The target was the 50S ribosome-binding protein YggL from Butyricimonas, or possibly one domain of it.

Target sequence: MRKRLRKKLHKGEFQELGFSFEAVIKENVDDNGFDAWMNELGKLLNQMGLNMIGSVYSGVCGGTITRQQGRVTLKEWELLSAWLREHAQIFDQVTVGKLEDLWRDD

Starting nanobody, numbered sequentially rather than by an antibody scheme: QVQLQESGGGLVQAGGSLRLSCAASGRSSSKYSMGWFRQAPGKEREFVAAVTALTDRTYNADSVKGRFTISRDNAKNTVSLQMNSLKPEDTAVYYCAAGKYFFGMFDLRKYWGQGTQVTVSS

Predicted starting complex, target first:
């Protein structure tokens, strides 16, 4: 397969991997408590060279963690999954999705 | 690739109800978050409702204020939109959408259906 087609189809060296999470914010957590948690996650993602796109809606925080262009590695996913579970004091529930291809369904 | 086909649109009087259905087909289509958008003539397409693949949580736009209920049947790989207490301003083409990371009003990638017309007469 030619390089231009691999780039268009996000295959091979152009593969993009990432994962999502959702977390239910406890009713007693105010904006300061949530912002502090988000800042700590932001620092960790910045150190790892990763990005997050997400939002809060109806008391649920969710996001998708990506490398912008490229792969979140399995080791990075394992580290972030552990971090999310260990830093879940402000949440009633945390669900972390599996590492998956952002463009391909295989 | 995912293909989406909407059904259930039509003409209904104000105060009435309709149920839209969207069938998803294609490889791994059951792993997608799914939702509904609508577009009235001359207006931008707007978000209506979604259900996420990760947790099956539902999200609704404020404009449908608990009048619409989205639900998912994973066995049939379909999503439905129950629309109650319909108003003339709900008149639009309703599009089914599916996304790899469709989270509320945001996702990374979307597939779209062809659309189904809903017309609410006063």

All structures here were computed, so every effect on binding should be read as a prediction, not a measurement.

## Mutant 1: Arg57

With asparagine in place of Arg57 in CDR2, the nanobody was predicted to bind more weakly. The arginine had hydrogen-bonded to Gln93 on a target strand, which the shorter asparagine may have been unable to reach. The mutant could not be placed reliably, and the starting sequence remained the working design.

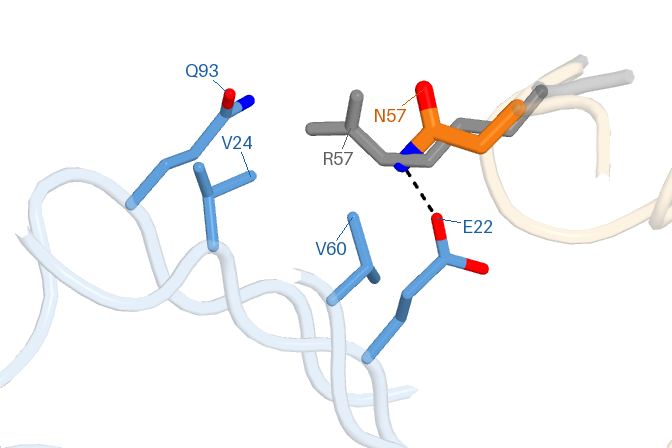
Asparagine in place of Arg57 near target Glu22, Val24, Val60 and Gln93, with the old side chain gray, the new one orange and target residues blue. In every panel, a dashed line is a polar contact in that particular model; some don't hold up in repeat predictions, and the text doesn't count them.

## Mutant 2: Thr52

Leucine in place of Thr52, also in CDR2, sharply reduced predicted binding. The threonine had hydrogen-bonded to the target's strand residue Glu22, and leucine has no hydroxyl to offer a carboxylate. No dependable binding mode emerged, and the edit was dropped.

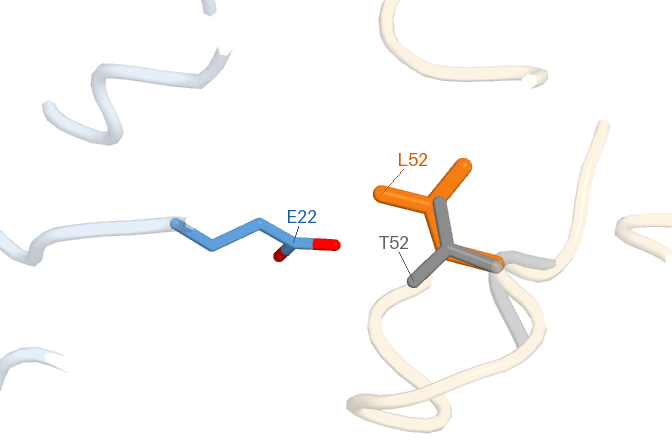
Leucine in place of Thr52 near target Glu22, laid onto the earlier design's pose.

## Mutant 3: Thr52

Predicted affinity fell with glutamate in place of Thr52. Replacing a hydrogen-bond donor with a negative charge probably caused repulsion from target Glu22, although the pose was too uncertain to show this. Threonine was retained.

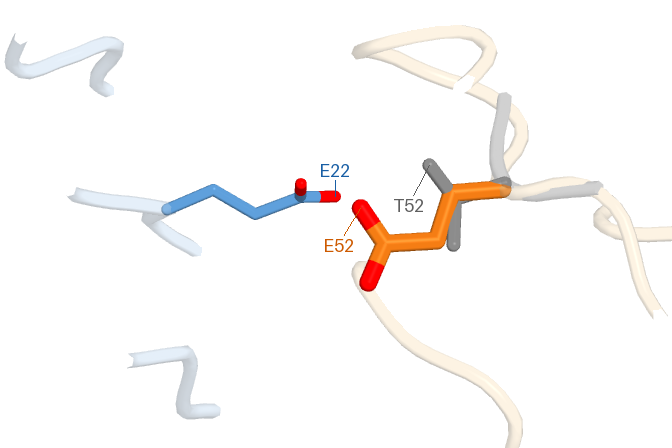
Glutamate in place of Thr52 near target Glu22, superimposed on the earlier design's pose.

## Mutant 4: Ser28

Alanine in place of Ser28 in CDR1 lowered predicted affinity. The serine had rested against Asp105, in a target loop, and hydrogen-bonded to its backbone. Removing the hydroxyl presumably cost that bond, but the mutant's contacts could not be established. Serine stayed.

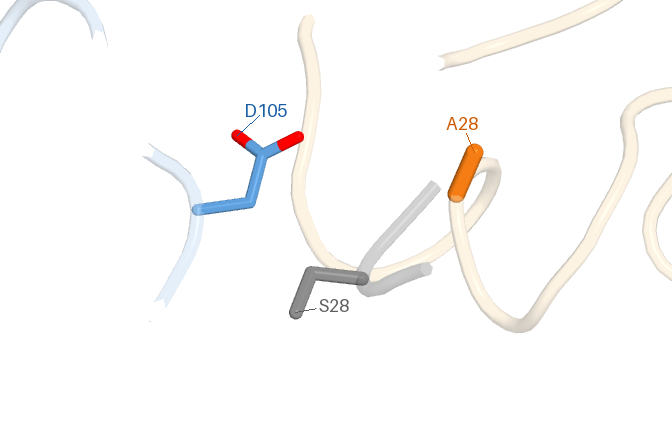
Alanine in place of Ser28 near target Asp105, laid onto the earlier design's pose.

## Mutant 5: Tyr59 and Phe106

This mutant combined alanine in place of Tyr59 in CDR2 with tyrosine in place of Phe106 in CDR3, and was predicted to bind much more weakly. Tyr59 had packed against target Tyr57, whereas Phe106 had made no persistent contact. Loss of the aromatic pairing was a plausible cause, but the complex was poorly defined and neither edit was tested alone. Both were discarded.

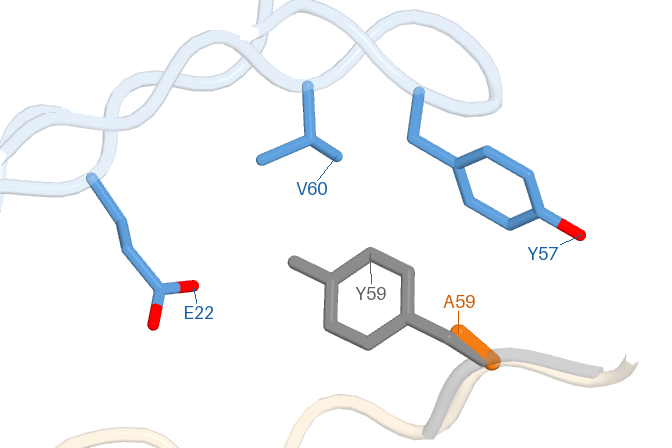
Alanine in place of Tyr59 near target Glu22, Tyr57 and Val60, overlaid on the earlier design's pose.

## Mutant 6: Tyr101

Threonine in place of Tyr101 in CDR3 left predicted binding essentially unchanged. The tyrosine had lain against target Ser20, Thr64, Glu100 and Leu102 and hydrogen-bonded to Glu100, while threonine merely grazed Thr64. The binder's Arg109 gained contact with target Leu102, but its Lys100 lost a bond to the target's Asp101 backbone and its Phe103 left Glu22. The ring thus seemed dispensable despite its extensive contacts. The working design did not change.

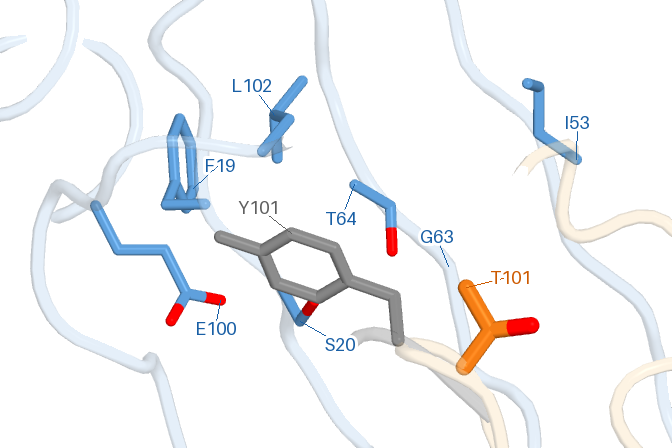
Threonine in place of Tyr101 near target Ser20, Thr64, Glu100 and Leu102.

## Mutant 7: Tyr32 and Leu54

Predicted affinity fell steeply with tryptophan in place of Tyr32 in CDR1 and phenylalanine in place of Leu54 in CDR2. Tyr32 had packed against and hydrogen-bonded to target Asp105, and Leu54 had sat on the strand residues Ser20, Phe21, Glu22 and Thr95. Either larger side chain might have crowded its site, but no trustworthy pose was obtained and their effects could not be separated. Neither was kept.

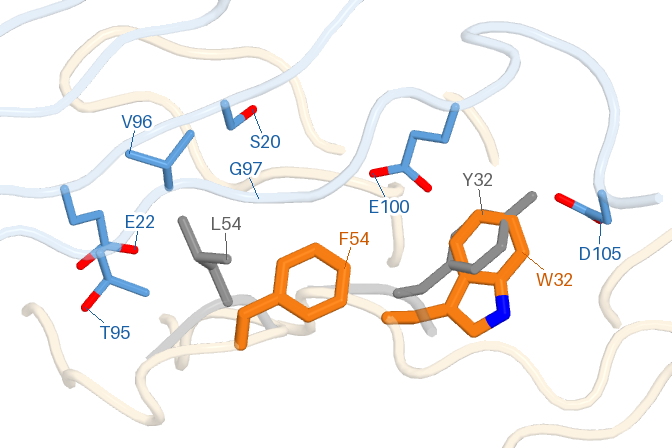
Tryptophan in place of Tyr32 and phenylalanine in place of Leu54 near target Ser20, Glu22, Thr95 and Asp105, laid onto the earlier design's pose.

## Mutant 8: Arg57

Threonine in place of Arg57 gave a much lower predicted affinity, with no well-defined binding mode. Like asparagine, threonine is polar but short and uncharged. This suggested that arginine's reach to target Gln93, or its positive charge, mattered more than polarity alone. Arginine remained.

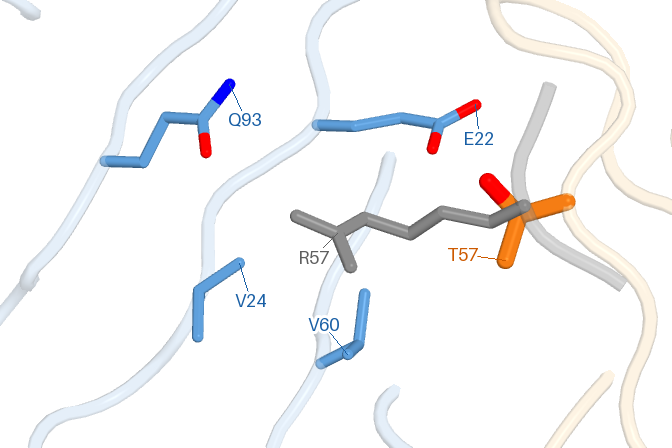
Threonine in place of Arg57 near target Glu22, Val24, Val60 and Gln93.

## Mutant 9: Tyr101

With glycine in place of Tyr101, the nanobody was predicted to bind more tightly. The tyrosine's packing and hydrogen bond gave way to faint contact with target Ser20, Thr64 and Glu100. However, the binder's Phe102 now settled against target Glu22, Gly62 and Gly63, as Phe103 withdrew from Glu22 and Gly62. Glycine's backbone freedom may have permitted a rearrangement of CDR3 that threonine had not. This mutant became the working design.

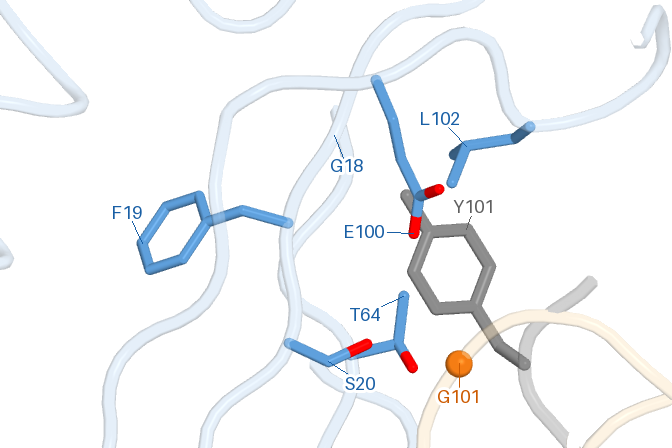
Glycine in place of Tyr101 near target Ser20, Thr64, Glu100 and Leu102.

## Mutant 10: Leu54

Predicted binding was greatly reduced by glutamate in place of Leu54. The leucine had covered target Phe21, Glu22 and Thr95, so the edit probably exchanged nonpolar packing for repulsion from Glu22. The mutant's position on the target was unresolved, and the edit was set aside.

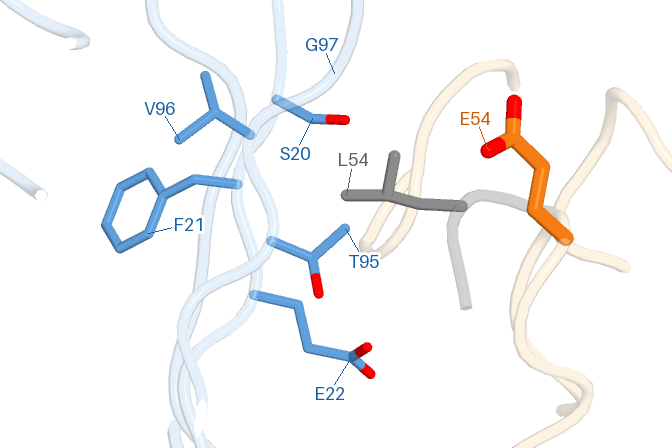
Glutamate in place of Leu54 near target Ser20, Phe21, Glu22 and Thr95.

## Mutant 11: Phe102

Serine in place of Phe102 in CDR3 made little difference to predicted affinity. Phenylalanine had packed against target Glu22, Ser55, Gly62 and Gly63, with a backbone hydrogen bond to Thr64. Serine made only a backbone hydrogen bond to Ser20. The contacts did not explain why losing the ring cost so little. Phenylalanine stayed in the working design.

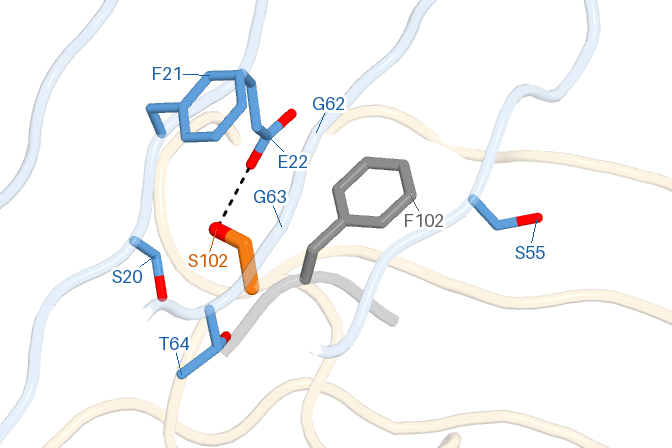
Serine in place of Phe102 near target Ser20, Glu22, Ser55, Gly62, Gly63 and Thr64.

## Mutant 12: Thr52 and Met105

Leucine in place of Thr52, together with aspartate in place of Met105 in CDR3, lowered predicted affinity. Leucine still touched target Glu22 but lacked threonine's hydrogen bond, and neither residue at binder position 105 made a lasting contact. Given the earlier result for leucine alone, the missing hydroxyl was the likelier cause. The pair was not carried forward.

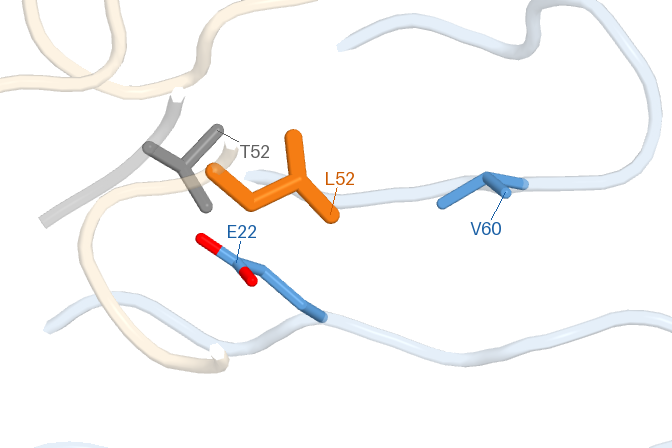
Leucine in place of Thr52 near target Glu22 and Val60.

## Mutant 13: Met105 and Leu108

Aspartate in place of Met105, paired with lysine in place of Leu108 in CDR3, improved predicted binding. Neither old residue had engaged the target steadily, nor did the aspartate, and the lysine only brushed target Trp103. Salt bridges appeared elsewhere, from binder Arg27 to target Asp105 and from binder Arg109 to target Glu16. The benefit may therefore have been indirect, and could not be assigned to either edit. Both entered the working design.

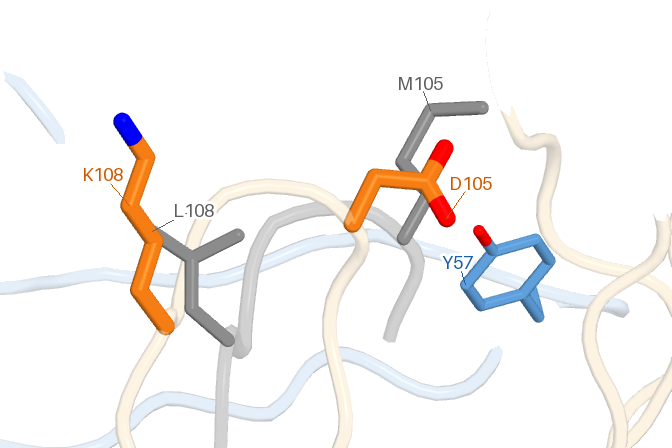
Aspartate in place of Met105 and lysine in place of Leu108, shown with target Tyr57.

## Mutant 14: Leu54

The mutant with isoleucine in place of Leu54 was predicted to bind more weakly. Leucine had spanned target Ser20, Phe21, Glu22, Thr95 and Gly97, whereas isoleucine reached only Phe21 and Glu22. Binder Arg27 also lost its packing and salt bridge with target Asp105. Because these isomers differ in where they branch, the site appeared sensitive to shape as well as hydrophobicity. Leucine was retained.

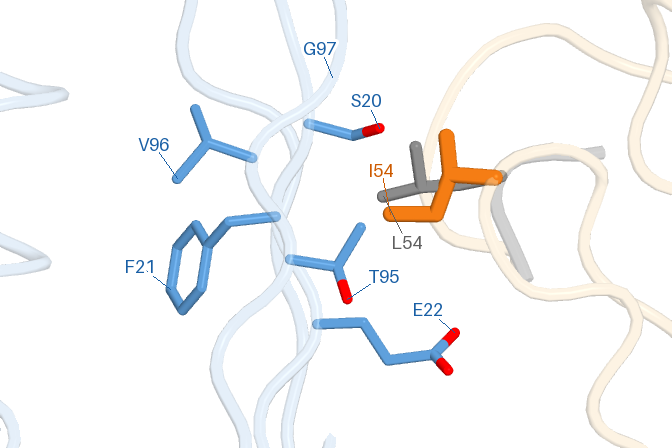
Isoleucine in place of Leu54 near target Ser20, Phe21, Glu22, Thr95 and Gly97.

## Mutant 15: Gly101 and Phe102

Predicted affinity was lower with proline in place of Gly101 and glycine in place of Phe102. Proline packed against target Ser20, Glu22 and Gly62 and made backbone hydrogen bonds with Thr64, where Gly101 had made only light contact. The new glycine merely skimmed the strands that phenylalanine had covered.

The binder shifted, and the backbone of its residues 53 to 55 gained hydrogen bonds to target Glu22. Meanwhile, Arg27 lost its salt bridge, Thr52 its packing against target Glu22, and Thr55 its contact with target Thr95. Since serine had been tolerated at position 102, an altered loop conformation seemed a better explanation than loss of the ring alone. Neither edit was adopted.

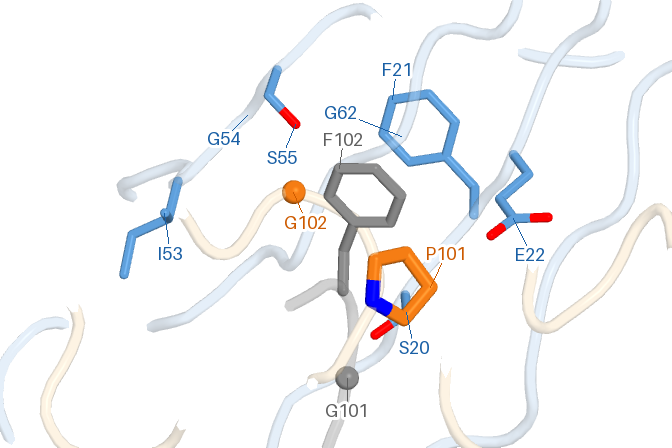
Proline in place of Gly101 and glycine in place of Phe102 near target Ser20, Glu22, Ser55 and Gly62.

## Mutant 16: Lys100

Valine in place of Lys100 in CDR3 reduced predicted binding. Along a target loop, the lysine had formed a salt bridge with Glu100 and hydrogen bonds to the backbone of Asp101 and Arg104. Valine only packed against Leu102 and Arg104. Binder Arg27 also lost its salt bridge, and Phe102 its hold on target Gly63 and Thr64. This acidic loop apparently favored a long side chain with a positive tip, and lysine was kept.

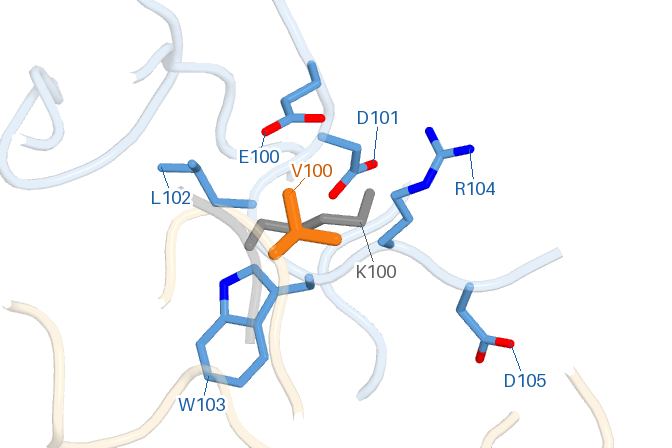
Valine in place of Lys100 near target Glu100, Asp101, Leu102, Arg104 and Asp105.

## Mutant 17: Thr52

Predicted affinity rose with serine in place of Thr52. Serine preserved the hydrogen bond to target Glu22 while giving up threonine's packing against it. Binder Phe102 gained contact with target Tyr57, although Arg27 parted from target Asp105. Removing the methyl group may have eased the fit without sacrificing the hydroxyl. The edit joined the working design.

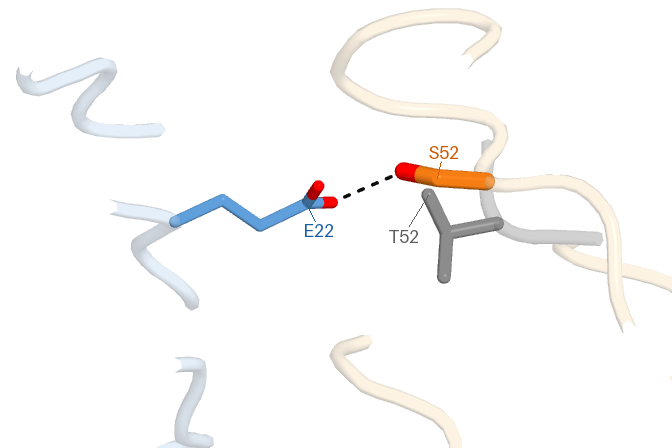
Serine in place of Thr52 near target Glu22.

## Mutant 18: Ser52

With leucine in place of Ser52, predicted affinity was far lower. Nonpolar contact replaced the hydrogen bond to target Glu22, and binder Tyr59 lost its own bond to that glutamate. Binder Phe102 lost contact with target Tyr57 and gained it with Gly54. New bonds from the binder's Tyr32 and Lys100 to target Asp105 did not compensate, probably because leucine deprived the Glu22 carboxylate of polar partners. Serine was retained.

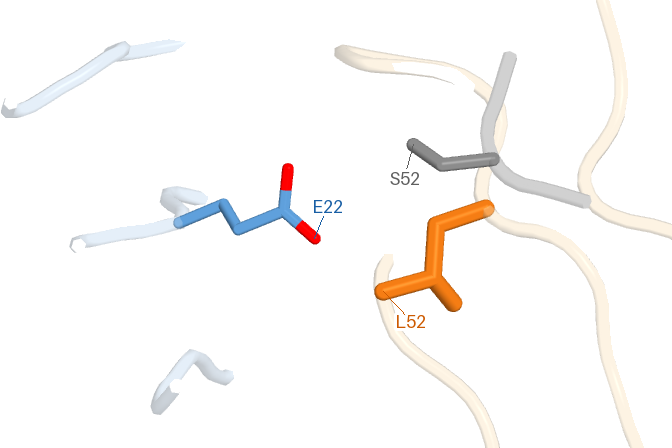
Leucine in place of Ser52 near target Glu22.

## The final design

The best design overall was mutant 17, with serine in place of Thr52, glycine in place of Tyr101, aspartate in place of Met105 and lysine in place of Leu108. It was predicted to bind far more tightly than the starting nanobody, although its modeled interface carried only moderate confidence.

Final sequence: QVQLQESGGGLVQAGGSLRLSCAASGRSSSKYSMGWFRQAPGKEREFVAAVSALTDRTYNADSVKGRFTISRDNAKNTVSLQMNSLKPEDTAVYYCAAGKGFFGDFDKRKYWGQGTQVTVSS

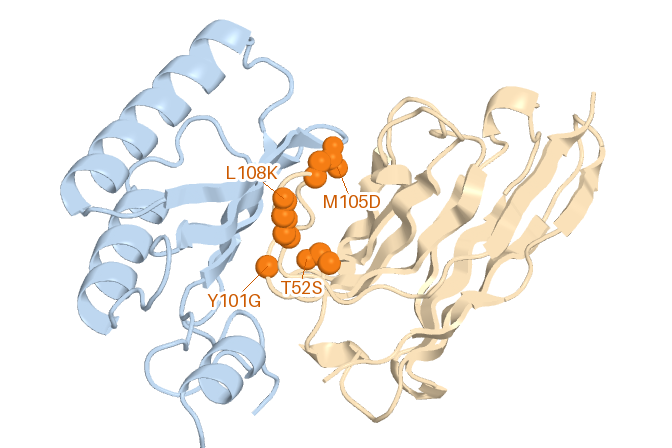
The whole final complex, with the target pale blue, the binder pale orange and side chains that differ from the start as orange spheres.

## What the target wanted from a binder

On the target's strands, the predictions favored hydrogen-bond donors around Glu22, supplied in the final model by binder Ser52, Thr55 and Tyr59. Position 52 did best with a small hydroxyl side chain, position 54 with leucine against target Phe21 and Thr95, and position 57 with arginine reaching target Gln93. Binder Tyr59 and the framework residue Phe47 packed against target Tyr57, though neither was tested alone.

At the target's acidic loops, the predictions favored binder Lys100 against Glu100 and the nearby backbone, and serine over alanine at binder position 28. Binder Lys31 and Arg109 added modeled salt bridges to target Asp105 and Glu16. Within CDR3, flexible glycine was preferred at position 101, while the ring at 102 appeared optional. Binder Asp105 and Lys108 were favored as a pair, with the aspartate hydrogen-bonding to target Tyr57 in the final model.

The predictions argued against acidic residues at binder positions 52 and 54, leucine at 52, isoleucine at 54, and short, uncharged side chains at 57 and 100. They also disfavored enlarging residues 32 and 54 together, combining Ala59 with Tyr106, and following proline at 101 with glycine at 102.